Antibody design against a FlgD/Vpr Ig-like domain-containing protein

The target, from an FCB group bacterium, possibly one domain of the protein: MAVRYFPNPFNPETTIRYDLPEAGTVVLDIYNVSGQQLRSLVQEGQDAGEHVAIWDAQDNNGRPGSSGIYIYRLIVDGGTFSATQRMVLLK

The starting antibody Fv, numbered sequentially along each chain: VH: DVQLVESGGGLVQPGGSRKLSCAASGFTFSSYDMHWVRQAPEKGLEWVAYIEKKGRLTYYADTVKGRFTISRDNPKNTLFLQMTSLRSEDTAMYYCARDIDSSTPLFGIMDVWGAGTTVTVSS VL: DIQLTQSPASLAVSLGQRVTISCRASESLKGVFGNNLQWYQQKPGQPPKLLIYAASNLESGVPARFSGSGSGTDFSLNIHPVEEDDIAMYFCQQSYTEHLTFGGGTKLEIK

Folding the sequences together gives this model.
């Protein structure tokens, strides 16, 4: 399972692309460096295949983030697969 | 072997300037975020500055903000700290340090340190 | 900025004894990815060396007699058994914010 995001750095949005080898429950969340959750991008079951999620640098309340380091976390089927990566937002 | 070697320290007068260098070897320098940390004589550690692996984002301690500039030259595997308006309280051993790679989601873990270079600010 | 208070400031113990060094943070360091607290060792005349990251993870190449524990605001570095090679300053460090801070340090001596 491959996960990547682009552009890096991004302004104001980035695309997170991942490939599910089979159907599963996907959770994709965005955090700040402190590990505080800022945004929930995906929380649902998804079919096998390629998927795309877009983060527009806003939190769950639509508030824009400042320039800085952010982290995405992708979890499939409660942790059977997980991926995290630092992202850089530049405004 | 992974190594960081600082240079450029020495004696400088108050109000003066100095540029420190840190030469990296044994790892892919452009894949790692970097820090400067200082230690005044017989004192504790003070984080000074951070630069993102491609030089796109920087952070500074309040004590040096506006006076110090962190930069990097990735083709030359070199980290820099340009210091200006130096004060006696800037007298310290200056270390460059590598942030842990992004395989962990954590930030600000310094897993490789250089031996340091001393800056002495004295009239 | 987050303040880290280490205790004790210094201590002397006999070889083979257990040492516990405390680090208290002015606010919780806990995040989804773990506790944002590191421990470093600095031997005389040497740069700091990472011992523990994220409160309890032992850095590669660090002897198993070192361990870290704690969560939130209260953290400990444990050394057992203490060996001659452990004479050093020990610092905790937080990475909960972009403005990193260190504790004041603890000096370990062998009596």
């Amino acid at each position: 399972m491959a996960v990547r995001y682009f552009p890096n750095p991004f302004n104001p949005e980035t695309t997170i692309r991942y490939d599910l080898p089979e159907a599963g429950t996907v959770v994709l969340d965005i955090y700040n460096v402190s590990g505080q959750q800022l945004r929930s991008l995906v929380q649902e079951g998804q079919d096998a295949g390629e998927h795309v999620a877009i983060w527009d640098a806003q939190d769950n309340n639509g508030r824009p983030g400042s320039s800085g380091i952010y982290i995405y976390r992708l979890i499939v089927d409660g942790g059977t697969f997980s991926a995290t990566q630092r992202m850089v937002l530049l405004k | 072997d992974v190594q960081l070697v600082e240079s450029g320290g020495g004696l400088v007068q108050p109000g003066g300037s100095r540029k420190l260098s840190c030469a990296a070897s044994g790892f892919t320098f452009s894949s790692y975020d970097m820090h400067w940390v200082r230690q005044a004589p017989e004192k504790g550690l003070e984080w000074v500055a951070y630069i993102e692996k491609k030089g796109r984002l920087t952070y500074y301690a309040d004590t040096v903000k506006g006076r110090f500039t962190i930069s990097r030259d990735n083709p030359k595997n070199t980290l820099f700290l340009q210091m200006t308006s130096l004060r006696s309280e800037d007298t310290a051993m200056y270390y460059c340090a590598r942030d842990i790679d992004s395989s962990t989601p954590l930030f600000g873990i310094m897993d490789v340190w250089g031996a340091g270079t001393t800056v002495t600010v004295s009239s | 900025d987050i303040q880290l208070t280490q205790s004790p400031a210094s201590l002397a113990v006999s070889l083979g004894q257990r040492v516990t060094i405390s680090c208290r943070a002015s606010e919780s360091l806990k995040g989804v990815f773990g506790n944002n607290l590191q421990w470093y060792q600095q031997k005389p005349g040497q740069p700091p060396k990472l011992l523990i990251y994220a409160a309890s993870n032992l850095e590669s190449g660090v002897p198993a007699r070192f361990s870290g524990s704690g969560s939130g605001t209260d953290f400990s570095l444990n050394i057992h058994p203490v060996e001659e090679d452990d004479i050093a300053m020990y610092f905790c460090q937080q990475s909960y914010t972009e403005h990193l801070t260190f504790g004041g340090g603890t000096k370990l001596e062998i009596k």

All structures and outcomes here come from computational prediction, not from measurement.

What happens when the starting design, the first baseline, receives VH Y59M, D99W and S102D? VH Y59 grazes target S67, G68 and I69, VH D99 forms a salt bridge with target R86, and VH S102 rests against that arginine.

Result: The design ranks lower. VH M59 and W99 pack against target I69, and VH W99 and D102 contact R86, the latter through a salt bridge. However, VH D33, I100 and L106 lose their bonds to R86, suggesting that the new contacts cannot repay a disrupted network.

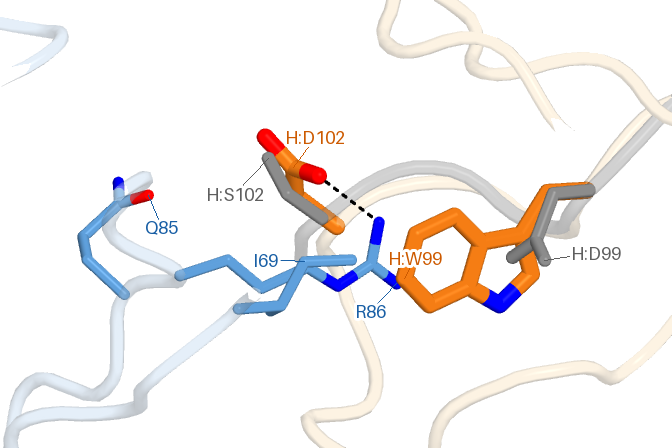
VH S102D and D99W beside target I69, Q85 and R86, with old side chains gray, new ones orange and target residues blue. Dashes in these pictures mark polar contacts in a single prediction; a bond that most other predictions lack is treated as absent in the text.

How do VH D33Y, VH Y50D and VL F33V fare together? VH D33 pairs with target R86, VH Y50 contacts target I69, and VL F33 lies against target Y31, G35, I71 and R73.

Result: The modelled interface deteriorates sharply, with no reliable placement of the antibody. A charge pair and aromatic packing are removed together, so the cause cannot be singled out.

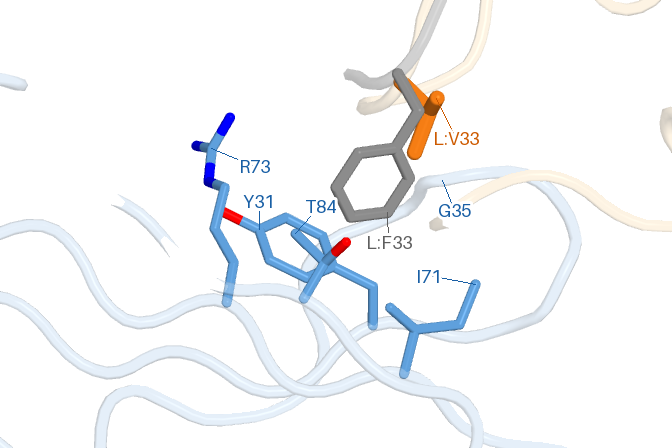
VL F33V overlaid on the baseline's pose, near target Y31, G35, I71 and R73.

What does VH D33Q do alone? This CDR-H1 aspartate forms a salt bridge with target R86.

Result: The replacement is predicted to be severely damaging, and the docking becomes uncertain. Glutamine is polar but longer and neutral, so the position probably needs a short, negatively charged partner for the arginine.

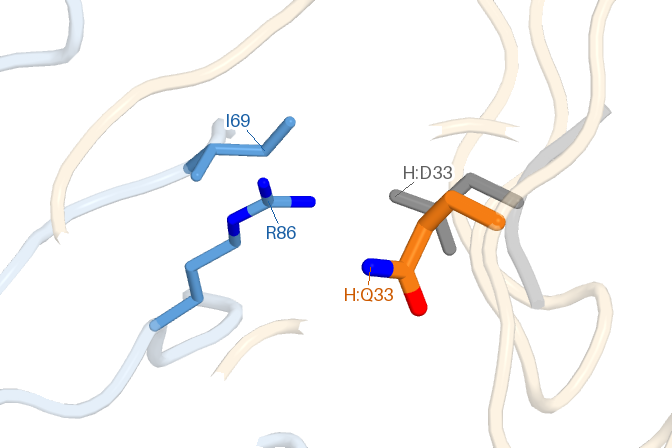
VH D33Q with target I69 and R86.

What follows from combining VH D33S, L106D and F107I? VH D33 and the backbone of VH L106 both bond to target R86, while VH F107 touches target I69.

Result: The design ranks far lower and has no dependable binding geometry. Losing the VH D33 charge may be explanation enough, which leaves the CDR-H3 replacements hard to judge.

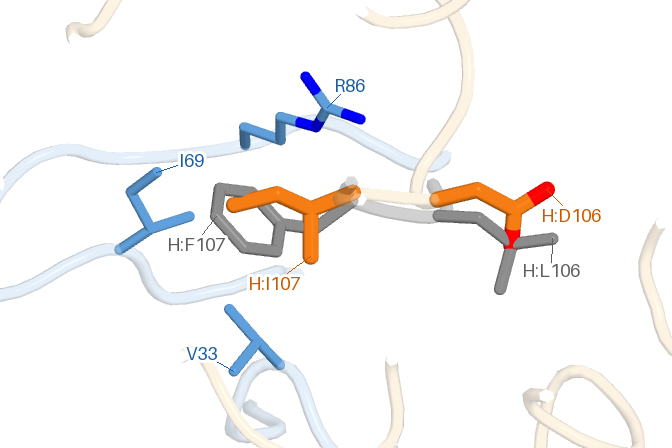
VH F107I and L106D near target V33, I69 and R86.

How does the interface respond to VH R56L with VL F33R? VH R56 hydrogen-bonds to the backbone of target N8 and touches P9 and L90. VL F33 covers target Y31, G35, I71 and R73.

Result: It deteriorates greatly, and no trustworthy complex emerges. A positive charge beside target I71 and R73 is plausibly unwelcome, though the VH replacement may contribute.

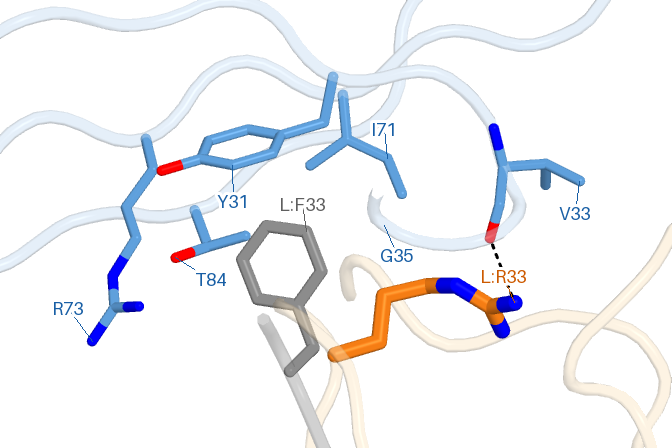
VL F33R among target Y31, G35, I71 and R73.

What is the effect of VL V32A and N36L in CDR-L1? VL V32 packs against target Y31 and G35, sharing a backbone hydrogen bond with G35. VL N36 only brushes target V33 and S34.

Result: The pair is predicted to be strongly advantageous and becomes the baseline. VL A32 keeps the valine's contacts, and VL L36 settles against target S34. Elsewhere, VL F33 reaches target T84, and VH Y59 packs on target I69 and bonds to its backbone. Less bulk at one position and more nonpolar surface at the other may seat the loop better, but their contributions cannot be separated.

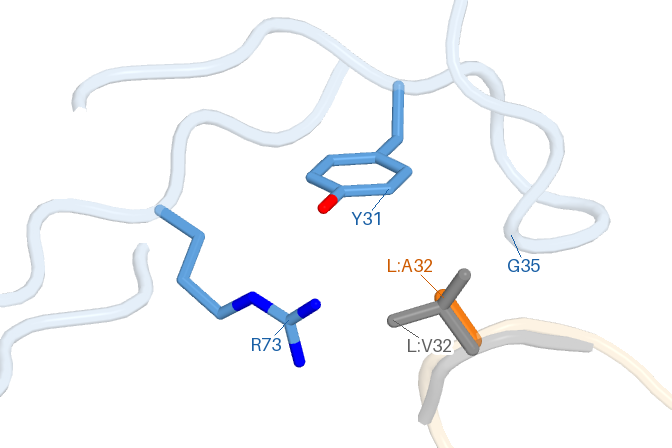
VL V32A beside target Y31, G35 and R73.

What comes of VH L57I, VL A32P and VL F33Y? VH L57 contacts target G68, I69 and V88. VL A32 touches target Y31 and bonds to G35, and VL F33 now meets target Y31, G35, I71 and T84.

Result: This design ranks far below the baseline, its orientation unresolved. Proline lacks a backbone NH and could disturb the pairing with target G35, although either other replacement might be responsible.

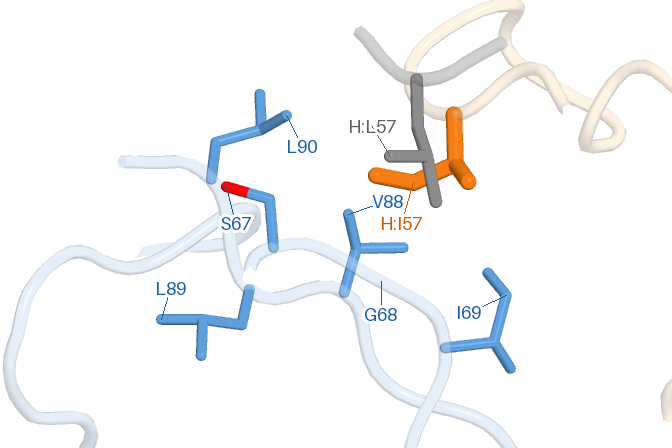
VH L57I near target G68, I69, V88 and L90.

How does CDR-H3 take VH S102E, T104I and P105E? VH S102 lies against target R86, VH T104 skims target T84 and R86, and VH P105 packs against target I71 and T84.

Result: The combination is predicted to be damaging. VH E102 and I104 make only glancing contacts, and VH E105 keeps target T84 but loses I71. Despite some added contacts from CDR-H2, the glutamates form no salt bridge, and losing proline may loosen the loop.

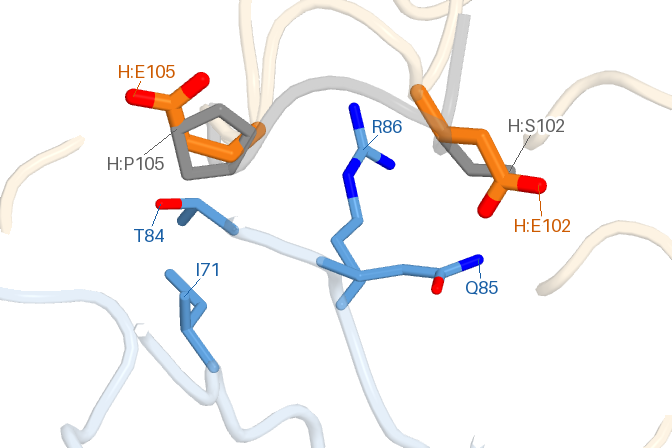
VH P105E and S102E with target I71, T84, Q85 and R86.

What about VL F33Y by itself? The phenylalanine sits against target Y31, G35, I71 and T84.

Result: The modelled interface deteriorates drastically, leaving no credible pose. Tyrosine adds only a hydroxyl, so this site may lack room or a bonding partner for it. This replacement could also account for the earlier design that contained it.

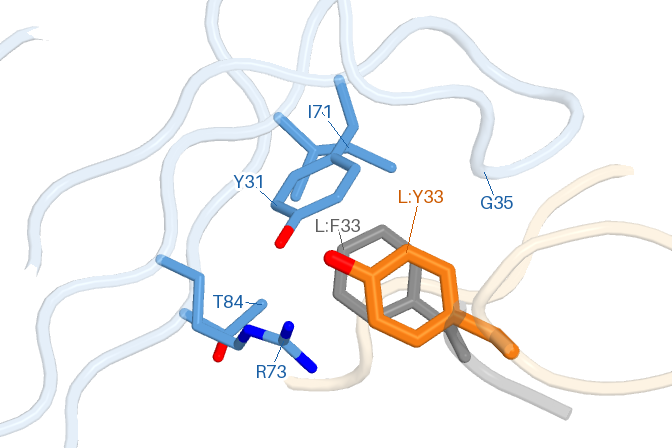
VL F33Y among target Y31, G35, I71, R73 and T84.

Where do VH Y50Q, VH L57V and VL G31S leave the design? VH Y50 and L57 both contact target I69, with the leucine also reaching target G68 and V88. VL G31 lightly touches target S34 and G35.

Result: It ranks much lower, and the complex cannot be modelled with confidence. Thinner hydrophobic cover over target I69 is one possible cause, and reduced CDR-L1 flexibility is another.

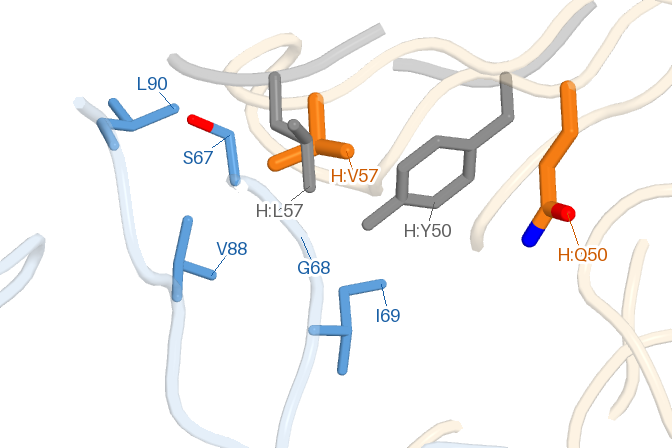
VH L57V and Y50Q near target G68, I69 and V88.

What happens with VL G31H and E98S? VL G31 sits at the edge of target S34 and G35, while VL E98 leans on target V33.

Result: The pair is predicted to be highly damaging, with no convincing docked arrangement. Both designs that replace this glycine lose ground, so the loop may need its small size or backbone freedom, but neither isolates it.

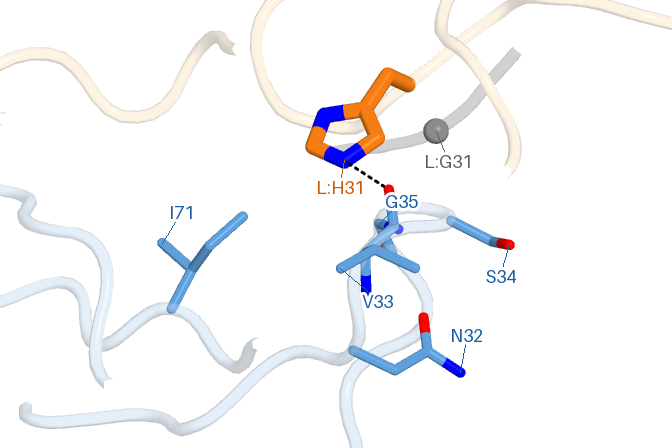
VL G31H beside target V33, S34 and G35.

How do VH S102G, VL A32F and VL H99Y compare with the baseline? VH S102 touches target R86, VL A32 contacts target Y31 and bonds to the G35 backbone, and VL H99 has no stable target contact.

Result: The design ranks lower. VH G102 gains a backbone hydrogen bond with target R86, and VL Y99 still has no lasting contact. VL F32 reaches target R73 but loses the G35 bond, while VL Y96 loses its bond to target S34. The larger ring may push the light chain out of register.

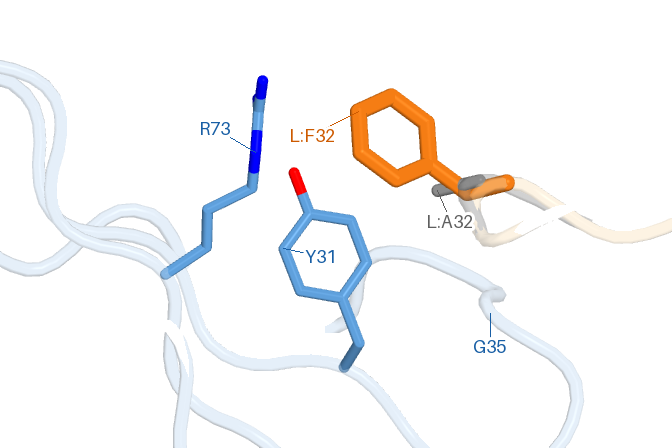
VL A32F with target Y31, G35 and R73.

What do VH R56Y and F107Y change? In the baseline, VH R56 rests on target L90, and VH F107 on target I69 and R86.

Result: They are predicted to be tolerated, ranking about level, and the baseline stays. VH Y56 contacts target P9 and L90, and VH Y107 contacts target V33 and I69. Both positions seem to accept tyrosine as a packing surface, unless opposing effects cancel.

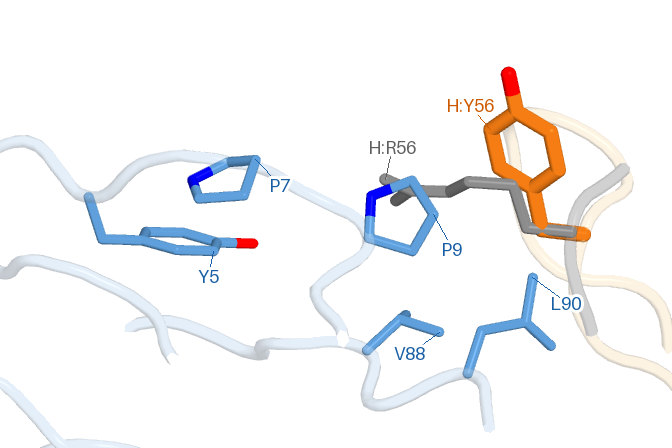
VH R56Y near target P9, V88 and L90.

What is the consequence of VL Y96P in CDR-L3? The tyrosine packs against target S34 and hydrogen-bonds to it through its own backbone.

Result: The modelled interface deteriorates markedly. VL P96 scarcely reaches target V33 and S34. Although VH R56 and T104 gain contacts, VH Y59 loses its hold on target I69 and VH D99 its salt bridge to target R86. Proline probably reshapes the loop and shifts the whole antibody.

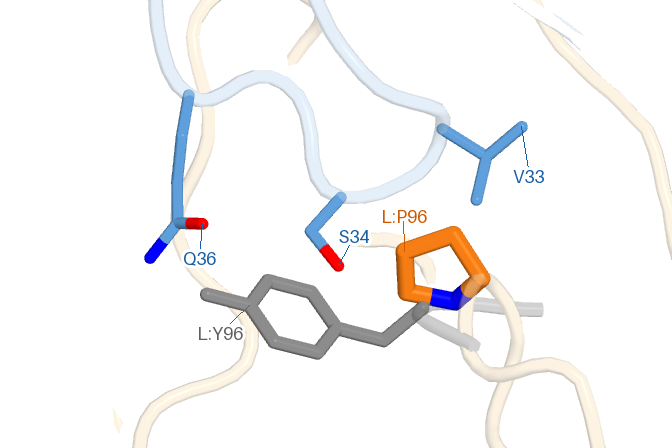
VL Y96P beside target V33, S34 and Q36.

How does a design with VH Y59R, VL F33A and VL Y96W rank? VH Y59 bonds to and packs against target I69, VL F33 covers target Y31, G35, I71 and T84, and VL Y96 engages target S34.

Result: It ranks far lower. VH R59 bonds to the target S67 backbone instead, VL W96 packs on target S34 without the hydrogen bond, and VL A33 merely grazes target G35. A new bond from VL E98 to the target I69 backbone apparently cannot offset these losses, of which the missing phenyl ring is a likely major part.

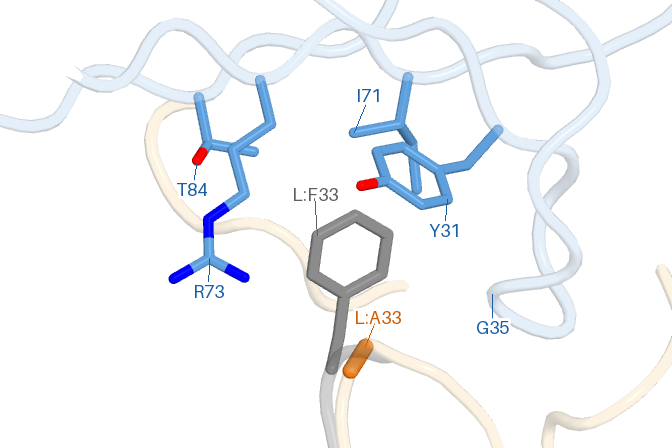
VL F33A with target Y31, G35, I71, R73 and T84.

What do VH S102D and P105N bring? VH S102 contacts target R86, and VH P105 contacts target I71 and T84.

Result: They are predicted to be very damaging. VH D102 finds no steady partner, VH N105 retains only target T84, and VH Y59 stops packing on target I69. An acid at VH position 102 again accompanies a decline, though the lost proline may matter as much.

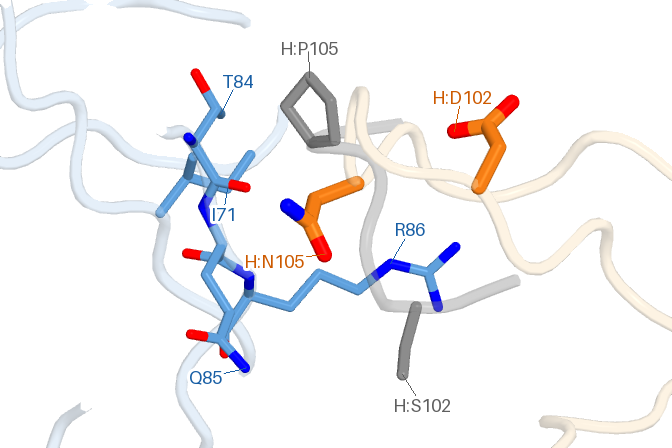
VH P105N and S102D near target I71, T84, Q85 and R86.

What happens with VH I100T, S102L and L106Y? VH I100 and L106 bond to target R86 through their backbones, and VH S102 packs against it.

Result: The modelled interface improves, and this design becomes the baseline. VH L102 packs on target R86 and makes backbone hydrogen bonds with Q85 and R86, while VH S103 gains one to target T84. VH Y106 keeps its bond, whereas VH T100 retains only slight contact. VH F107 adds target V33 as VL F33 loses target T84. Leucine may cover the arginine's hydrocarbon stem and align the loop along the strand, but the gain belongs to the set.

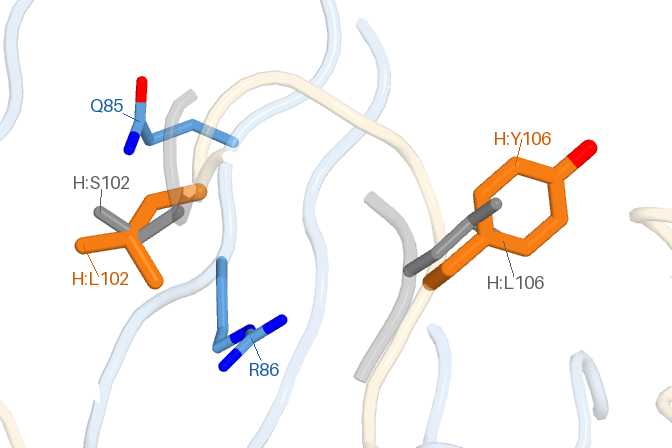
VH S102L and L106Y beside target Q85 and R86.

What does VH E52D do? This CDR-H2 glutamate lies against target V88.

Result: The replacement is predicted to be advantageous and is carried forward. VH D52 still touches target V88, while VH K54 gains a hydrogen bond to the target N8 backbone and VH R56 packs on target P9. The shorter acid probably lets neighbouring residues approach more closely.

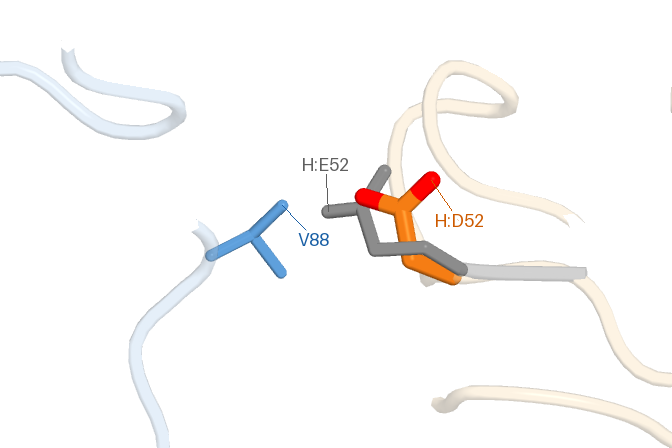
VH E52D with target V88.

The best design overall ranks far above the start and has a confidently modelled interface. It carries VH E52D, I100T, S102L and L106Y with VL V32A and N36L.

Its sequence: VH: DVQLVESGGGLVQPGGSRKLSCAASGFTFSSYDMHWVRQAPEKGLEWVAYIDKKGRLTYYADTVKGRFTISRDNPKNTLFLQMTSLRSEDTAMYYCARDTDLSTPYFGIMDVWGAGTTVTVSS VL: DIQLTQSPASLAVSLGQRVTISCRASESLKGAFGNLLQWYQQKPGQPPKLLIYAASNLESGVPARFSGSGSGTDFSLNIHPVEEDDIAMYFCQQSYTEHLTFGGGTKLEIK

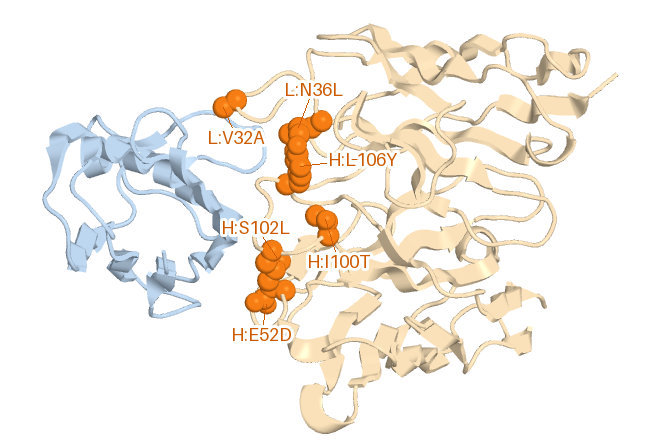
The whole final complex, with the target pale blue, the antibody pale orange and side chains that differ from the start as orange spheres.

The predictions favor a binder that holds target R86 between the aspartates VH D33 and D99, with CDR-H3 backbone bonds along target T84 to R86. Leucine at VH 102 and proline at VH 105 belong to the best arrangement, while designs adding acids there rank lower. Around target I69 and V88, the models favor hydrophobic cover from VH Y50, L57, Y59 and F107, with a short aspartate at VH 52.

On the light chain, they favor phenylalanine at VL 33 against target Y31, G35 and I71, a small VL 32 that preserves the backbone bond to target G35, and VL L36 and Y96 against target S34. The clearest things to avoid, each tested alone, are neutralizing VH D33 with glutamine, adding a hydroxyl to VL F33 and placing proline at VL 96. Keeping VL G31 is also prudent, though that evidence comes only from combined replacements.